The target is a type II toxin-antitoxin system VapC family toxin from Verrucomicrobiae.

Target sequence: MKVLVDSHIAVWWLDDPSRLSQRAREVIADPANEVFLSAATVWELGLKIAKGKLLMPVDFTDVLREDGFSDLPITVDHANASIHLPRHHGDPFDRLLIAQAIVDDLVLITRDAAMFEYELALLKG

Starting nanobody, numbered sequentially rather than by an antibody scheme: EVQLVESGGGLVQPGGSLRLSCAASGRTFSRYNAAWFRQAPGQEREFVAGIDNVGTRILYADSVRGRFTNSRDNSKNTLYLQMNSLRAEDTAVYYCAAALVVTPDRIYSDSAYNYWGQGTLVTVSS

Structure prediction before any mutation:
């Protein structure tokens, strides 16, 4: 299956995967699945590191790639889709993730209840 | 997946010095934030010093500031604690700890750290 993780899921995978649901851990760990890391998540986490709000390696993208994550770029179609989303969620990074999951037909792994109000495939993280 | 081993503990007189080392093995230690904690008998484990993965953010408990120096050598996968002007209240088992991800508000909390050494005993006694 093709899955997209949000920023909290990515951080928990790096920090302590036991904090993830059993299903999310199994899906992310299974090499048969394609696990994506969005450029939106890289930007969001990079900003937190730069502001000192999160202490983690600046090369965290490389750590995730070593764990088998694939890059997911932001396209114009993703950006346009995010503009037209219903306003259940106001965070621009999360709106981009929702749009990417819809446009690219990905299962979004998240624990954020607001994301479950959208019509997309979700996995509780 | 990271293993930590402390060394350098021992018996020292008040006013003396010790240098603790924490040798890391397993995954690349240079990506990990690290800290020293200590626990005296009958006391809760307490933060002593912290250092981020690149060694640019270094923090100390107020009780050790100016006396202890926390440093790391990522080429040797080793964390150091230089302890000077030791006092009887510094007597404790000293632990090295590491975590890949830490929020700044949790640097002082032992629950922020995933990997721990076995500890090394420091006794300050005349």
């Amino acid at each position: 299956m093709k899955v997209l993780v949000d920023s909290h899921i990515a951080v928990w995978w790096l920090d302590d995967p036991s904090r993830l649901s059993q299903r999310a851990r199994e899906v992310i760990a299974d090499p048969a699945n394609e696990v994506f890391l969005s450029a939106a998540t890289v930007w969001e986490l990079g900003l937190k590191i730069a502001k000192g709000k999160l202490l983690m390696p600046v090369d965290f993208t490389d750590v995730l790639r070593e764990d088998g994550f694939s890059d997911l770029p932001i396209t114009v179609d993703h950006a346009n889709a995010s503009i037209h989303l219903p306003r259940h969620h106001g965070d621009p990074f999360d709106r981009l993730l929702i749009a990417q999951a819809i446009v690219d037909d990905l299962v979004l792994i998240t624990r954020d209840a607001a994301m479950f109000e959208y019509e997309l495939a979700l996995l509780k993280g | 997946e990271v293993q930590l081993v402390e060394s350098g503990g021992g018996l020292v007189q008040p006013g003396g010095s010790l240098r603790l080392s924490c040798a890391a093995s397993g995954r690349t230690f240079s990506r990990y934030n690290a800290a020293w904690f200590r626990q005296a008998p009958g006391q809760e484990r307490e933060f002593v010093a912290g250092i981020d993965n690149v060694g640019t953010r270094i923090l100390y408990a107020d009780s050790v500031r100016g006396r202890f120096t926390n440093s790391r050598d990522n080429s040797k996968n080793t964390l150091y604690l230089q302890m000077n002007s030791l006092r009887a209240e510094d007597t404790a088992v000293y632990y090295c700890a590491a975590a890949l991800v830490v929020t700044p508000d949790r640097i002082y909390s032992d629950s922020a750290y995933n990997y721990w050494g076995q500890g090394t005993l420091v006794t300050v006694s005349s």

All structures and binding changes here are computational predictions, not laboratory observations.

## V102I and T103P

Q: Does the variant with V102I and T103P, both in CDR3, gain or lose predicted affinity relative to the starting design?

A: It is predicted to lose affinity. The binder's Val102 makes a backbone-to-backbone hydrogen bond with target Leu55, while Thr103 grazes target Lys53 and Leu54. The variant has no reliable pose. Proline may distort the loop, but the two substitutions cannot be judged separately.

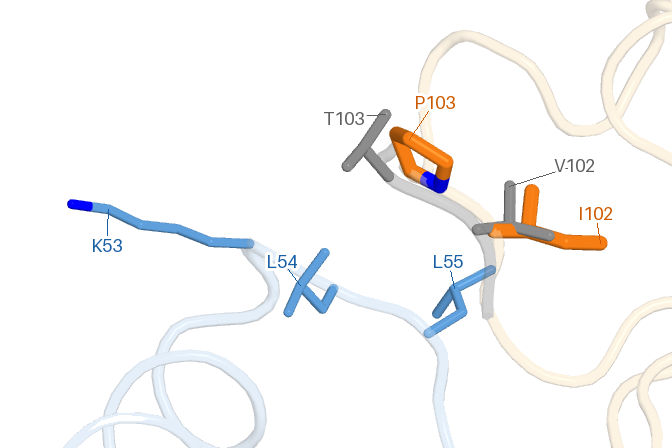
V102I and T103P beside target Lys53, Leu54 and Leu55, with old side chains gray, new ones orange and target residues blue. Dashes in these pictures mark polar contacts in a single prediction; the text goes by what most predictions agree on, which may be fewer bonds.

## V102W

Q: Could V102W in CDR3 boost predicted binding?

A: No, it is expected to reduce binding. Valine's hydrogen bond to target Leu55 needs only its backbone, and a bulky indole may make that pairing harder. The variant cannot be placed with confidence.

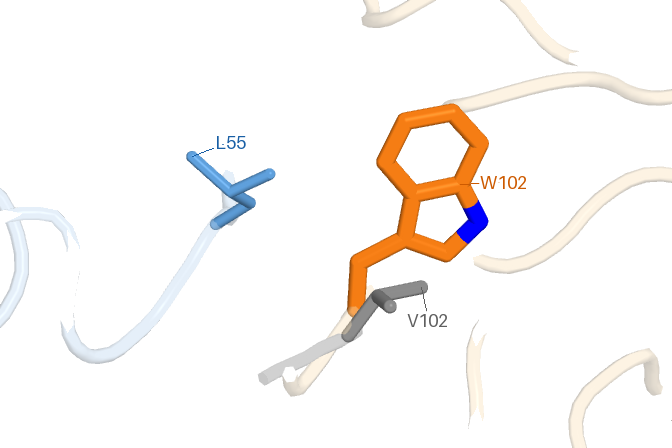
V102W beside target Leu55.

## L100V

Q: What's the likely effect of L100V in CDR3?

A: A predicted loss in binding. Leu100 rests against target Leu14 and Pro57. The shorter valine may not reach both, though its contacts are uncertain.

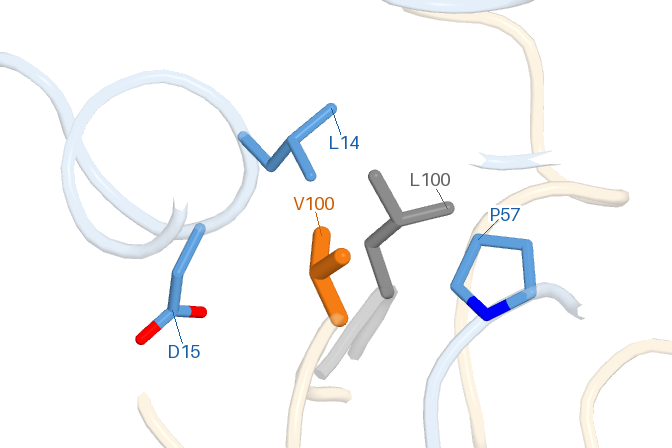
L100V with target Leu14, Asp15 and Pro57.

## N53S

Q: Does N53S in CDR2 raise or lower computed affinity?

A: It lowers predicted affinity. Asn53 only brushes target Met56 and Pro57, and the serine variant has no dependable pose. Such faint contacts do not explain the loss.

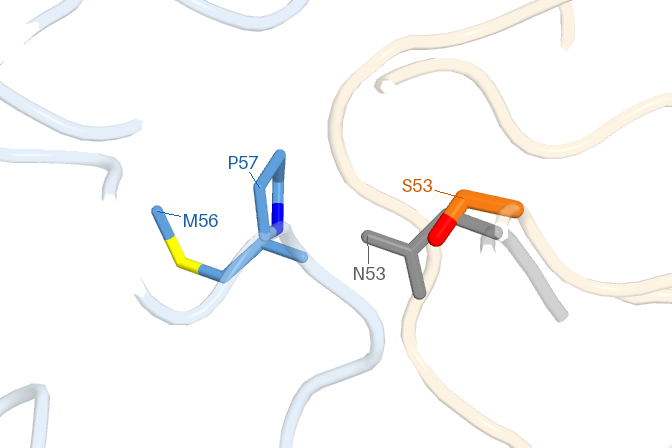
N53S near target Met56 and Pro57.

## R31N

Q: Could R31N in CDR1 strengthen modelled binding?

A: No, it is predicted to weaken binding greatly. Arg31 lies against target Pro57 and Val63 and forms salt bridges with target Asp59 and Glu66. No clear pose emerges with asparagine, which is short and neutral and cannot replace those bridges.

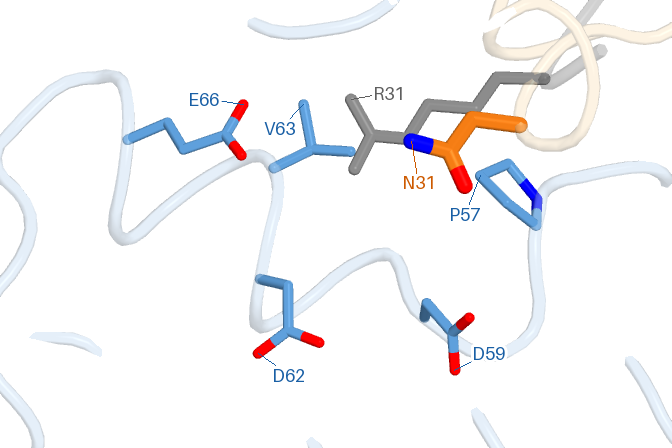
R31N with target Pro57, Asp59, Val63 and Glu66.

## R31F

Q: What is R31F likely to do?

A: It is expected to weaken binding. The pose is again unresolved. A phenyl ring might replace some of arginine's nonpolar contact, but it offers no charge to target Asp59 and Glu66.

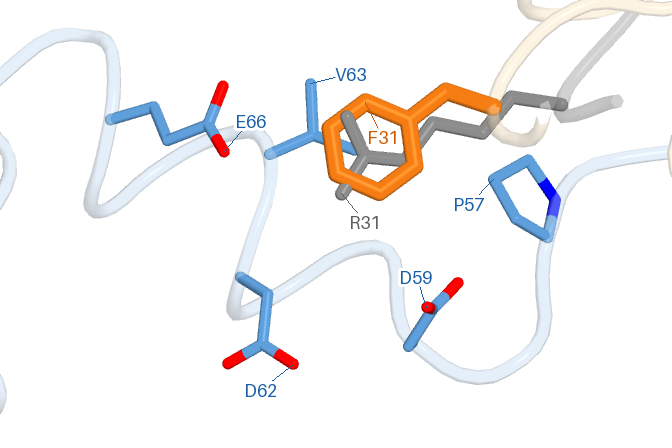
R31F with target Pro57, Asp59, Val63 and Glu66.

## N114Y

Q: Does computed affinity rise or fall with N114Y in CDR3?

A: It is predicted to fall. Asn114 sits just within reach of target Asp15 and Asp16. A large aromatic ring may suit this acidic edge poorly, but there is no trustworthy pose to check.

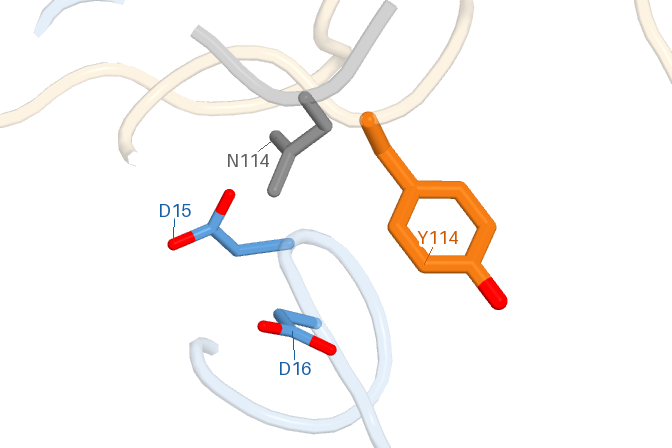
N114Y near target Asp15 and Asp16.

## R57V

Q: Could R57V in CDR2 improve predicted binding?

A: No, binding is expected to drop. Arg57 only skims target Gly52 and Leu55, and the variant's placement is uncertain. Valine gives up both reach and charge, but these contacts do not show why that matters.

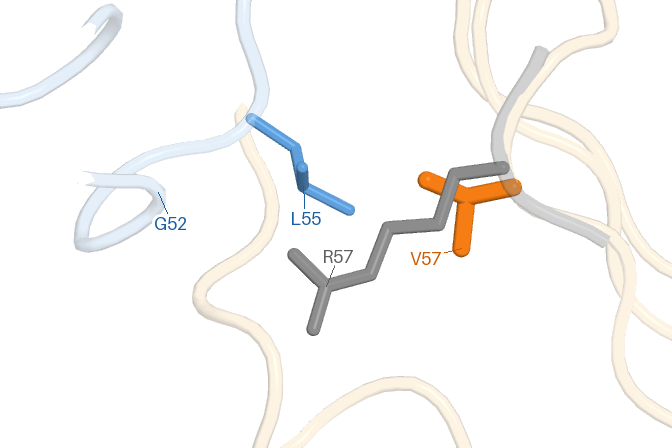
R57V near target Gly52 and Leu55.

## T103F

Q: What's the likely effect of T103F in CDR3?

A: A predicted gain in binding. Where threonine hardly meets target Lys53 and Leu54, Phe103 packs against Val11 on a target helix and Leu54 on a target loop. The binder's Val101 also gains contact with target Leu14. The ring appears to cover a hydrophobic patch that small, polar threonine leaves open. This variant replaces the starting sequence as the working design.

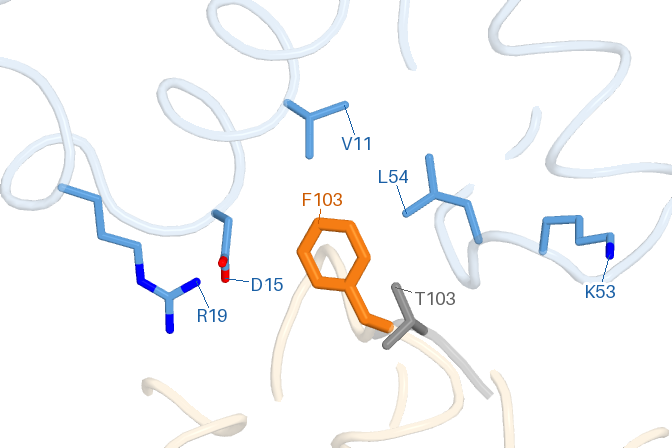
T103F with target Val11, Asp15, Arg19, Lys53 and Leu54.

## V102Y

Q: Does V102Y gain or lose computed affinity relative to the working design?

A: It is predicted to lose a great deal. Val102 now packs against target Leu55 as well as bonding to its backbone. Tyrosine, like tryptophan, yields no convincing pose, suggesting little room for a ring.

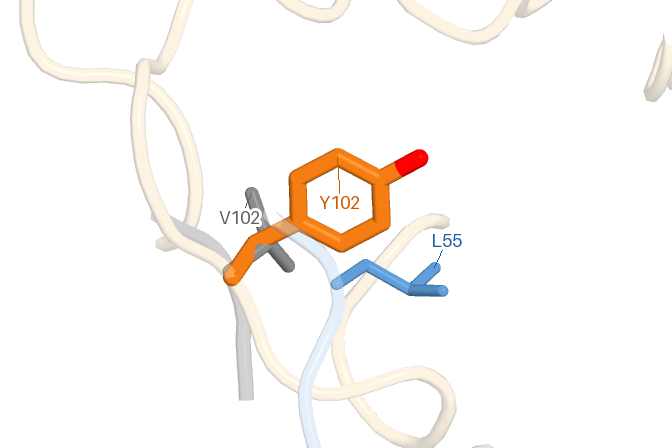
V102Y beside target Leu55.

## V101H

Q: Could V101H in CDR3 boost modelled binding?

A: No, it is predicted to reduce binding sharply. Val101 nestles among target Leu14, Asp15 and Met56. The larger, more polar histidine probably fits this partly hydrophobic space badly, although its position is unresolved.

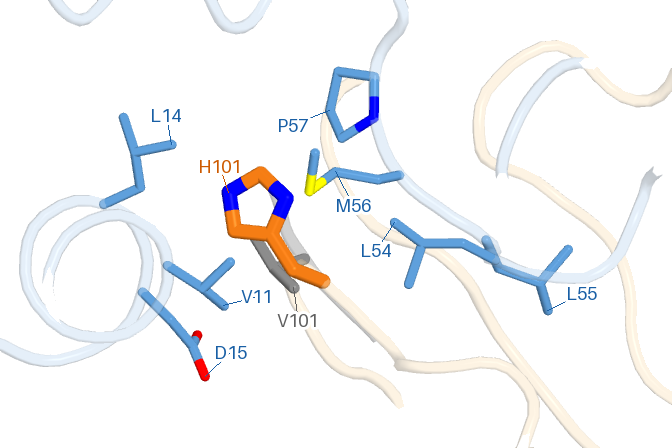
V101H among target residues including Val11, Leu14, Asp15 and Met56.

## Y113R

Q: What should we expect from Y113R in CDR3?

A: A large predicted gain in binding. Tyr113 has no consistent contact with the target, whereas Arg113 lies against target Leu14 and Pro17, and the nanobody shifts position.

In the new pose, the binder's Asn33 meets target Met56, while its Asn53 packs against target Pro57 and hydrogen-bonds to the backbone of target Val58. In exchange, the binder's Arg27 loses its salt bridge to target Asp67, and Arg31 stops packing against target Pro57 and Asp59. The gain may owe as much to this rearrangement as to arginine's own contacts. Y113R joins T103F in the working design.

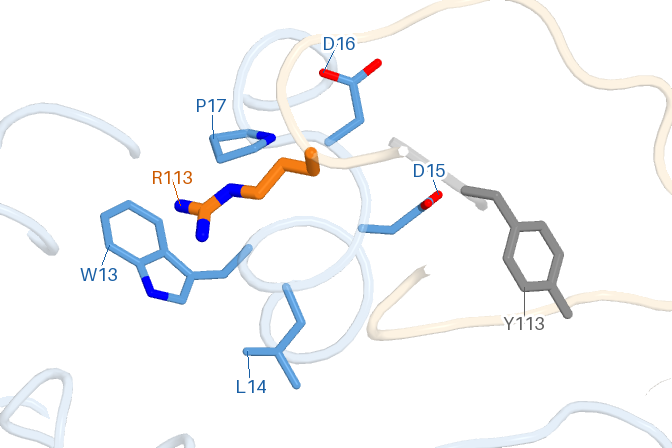
Y113R near target Trp13, Leu14, Asp15, Asp16 and Pro17, with the old binder laid onto the new pose.

## V102L

Q: Does the V102L variant gain or lose computed affinity?

A: It loses predicted affinity. Leucine keeps both the backbone hydrogen bond and the packing with target Leu55, so the contacts do not explain the drop. Perhaps valine, which branches at the beta carbon, better supports the backbone shape needed here.

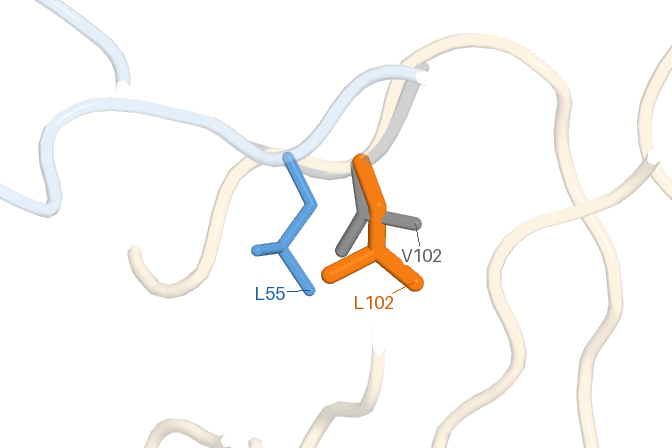
V102L beside target Leu55.

## N33P and V102I

Q: Could N33P in CDR1, together with V102I, strengthen modelled binding?

A: Yes, the pair is predicted to strengthen it. Pro33 gives up asparagine's hydrogen bond to the backbone of target Leu55, but keeps the packing against target Leu55 and Met56 and adds Pro57. Ile102 retains its backbone bond to Leu55, though not valine's packing, and the binder's Asp52 gains contact with target Val58.

Broader packing along this target loop may outweigh the lost bond, but neither substitution can be credited alone. Both enter the working design.

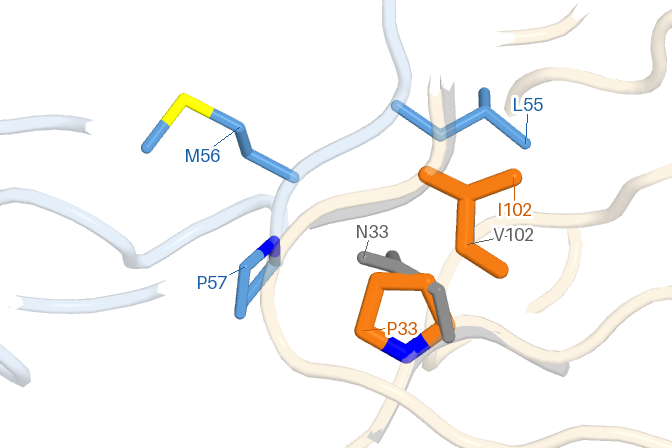
N33P and V102I with target Leu55, Met56 and Pro57.

## R31Y and D52L

Q: What's the likely effect of pairing R31Y in CDR1 with D52L in CDR2?

A: A large predicted loss in binding. In the working design, Arg31 forms a salt bridge with target Glu66, and Asp52 touches target Val58. The variant has no reliable pose. Losing the positive charge would fit the earlier results at position 31, but D52L may also contribute.

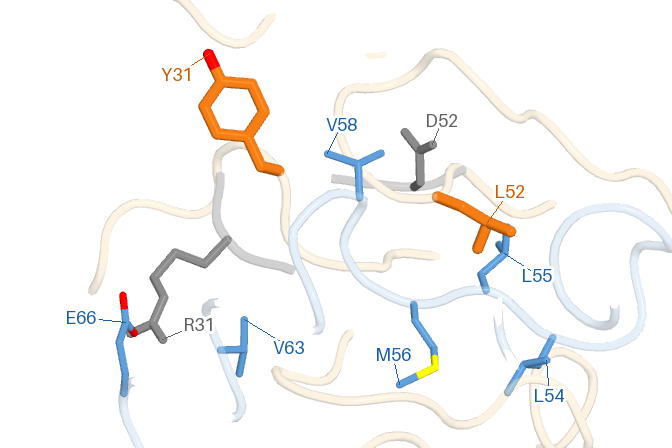
R31Y and D52L near target residues including Val58, Val63 and Glu66, with the variant laid onto the earlier design's pose.

## The final design

The best design carries N33P, V102I, T103F and Y113R. It is predicted to bind far better than the start, with a confidently modelled interface.

Final sequence: EVQLVESGGGLVQPGGSLRLSCAASGRTFSRYPAAWFRQAPGQEREFVAGIDNVGTRILYADSVRGRFTNSRDNSKNTLYLQMNSLRAEDTAVYYCAAALVIFPDRIYSDSARNYWGQGTLVTVSS

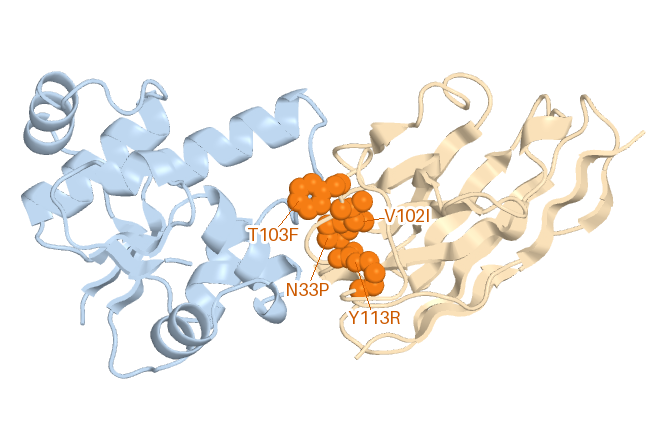
The final complex, with the target pale blue, the binder pale orange and the side chains that differ from the start as orange spheres.

## What this target wants

The predictions favor hydrophobic CDR3 side chains against the target's Val11 and Leu14 and its nearby Leu54 and Met56. That means leucine at binder position 100, compact valine at 101 and phenylalanine at 103. Position 102 pairs with the backbone of target Leu55 and appears to prefer beta-branched valine or isoleucine.

Along the same target loop, the predictions favor the binder's Pro33, tested only alongside Ile102, and keeping Asn53 and Arg57. Both start with faint contacts but end up hydrogen-bonded to the target backbone, Asn53 at Val58 and Arg57 at Ile49 and Ala50. Arginine is also preferred at 31, opposite target Glu66, and at 113, where it may act through the pose, since it is not among the final design's main contacts.

The predictions argue against removing the charge at 31, shortening Leu100, or placing histidine at 101, leucine or an aromatic ring at 102, or tyrosine at 114.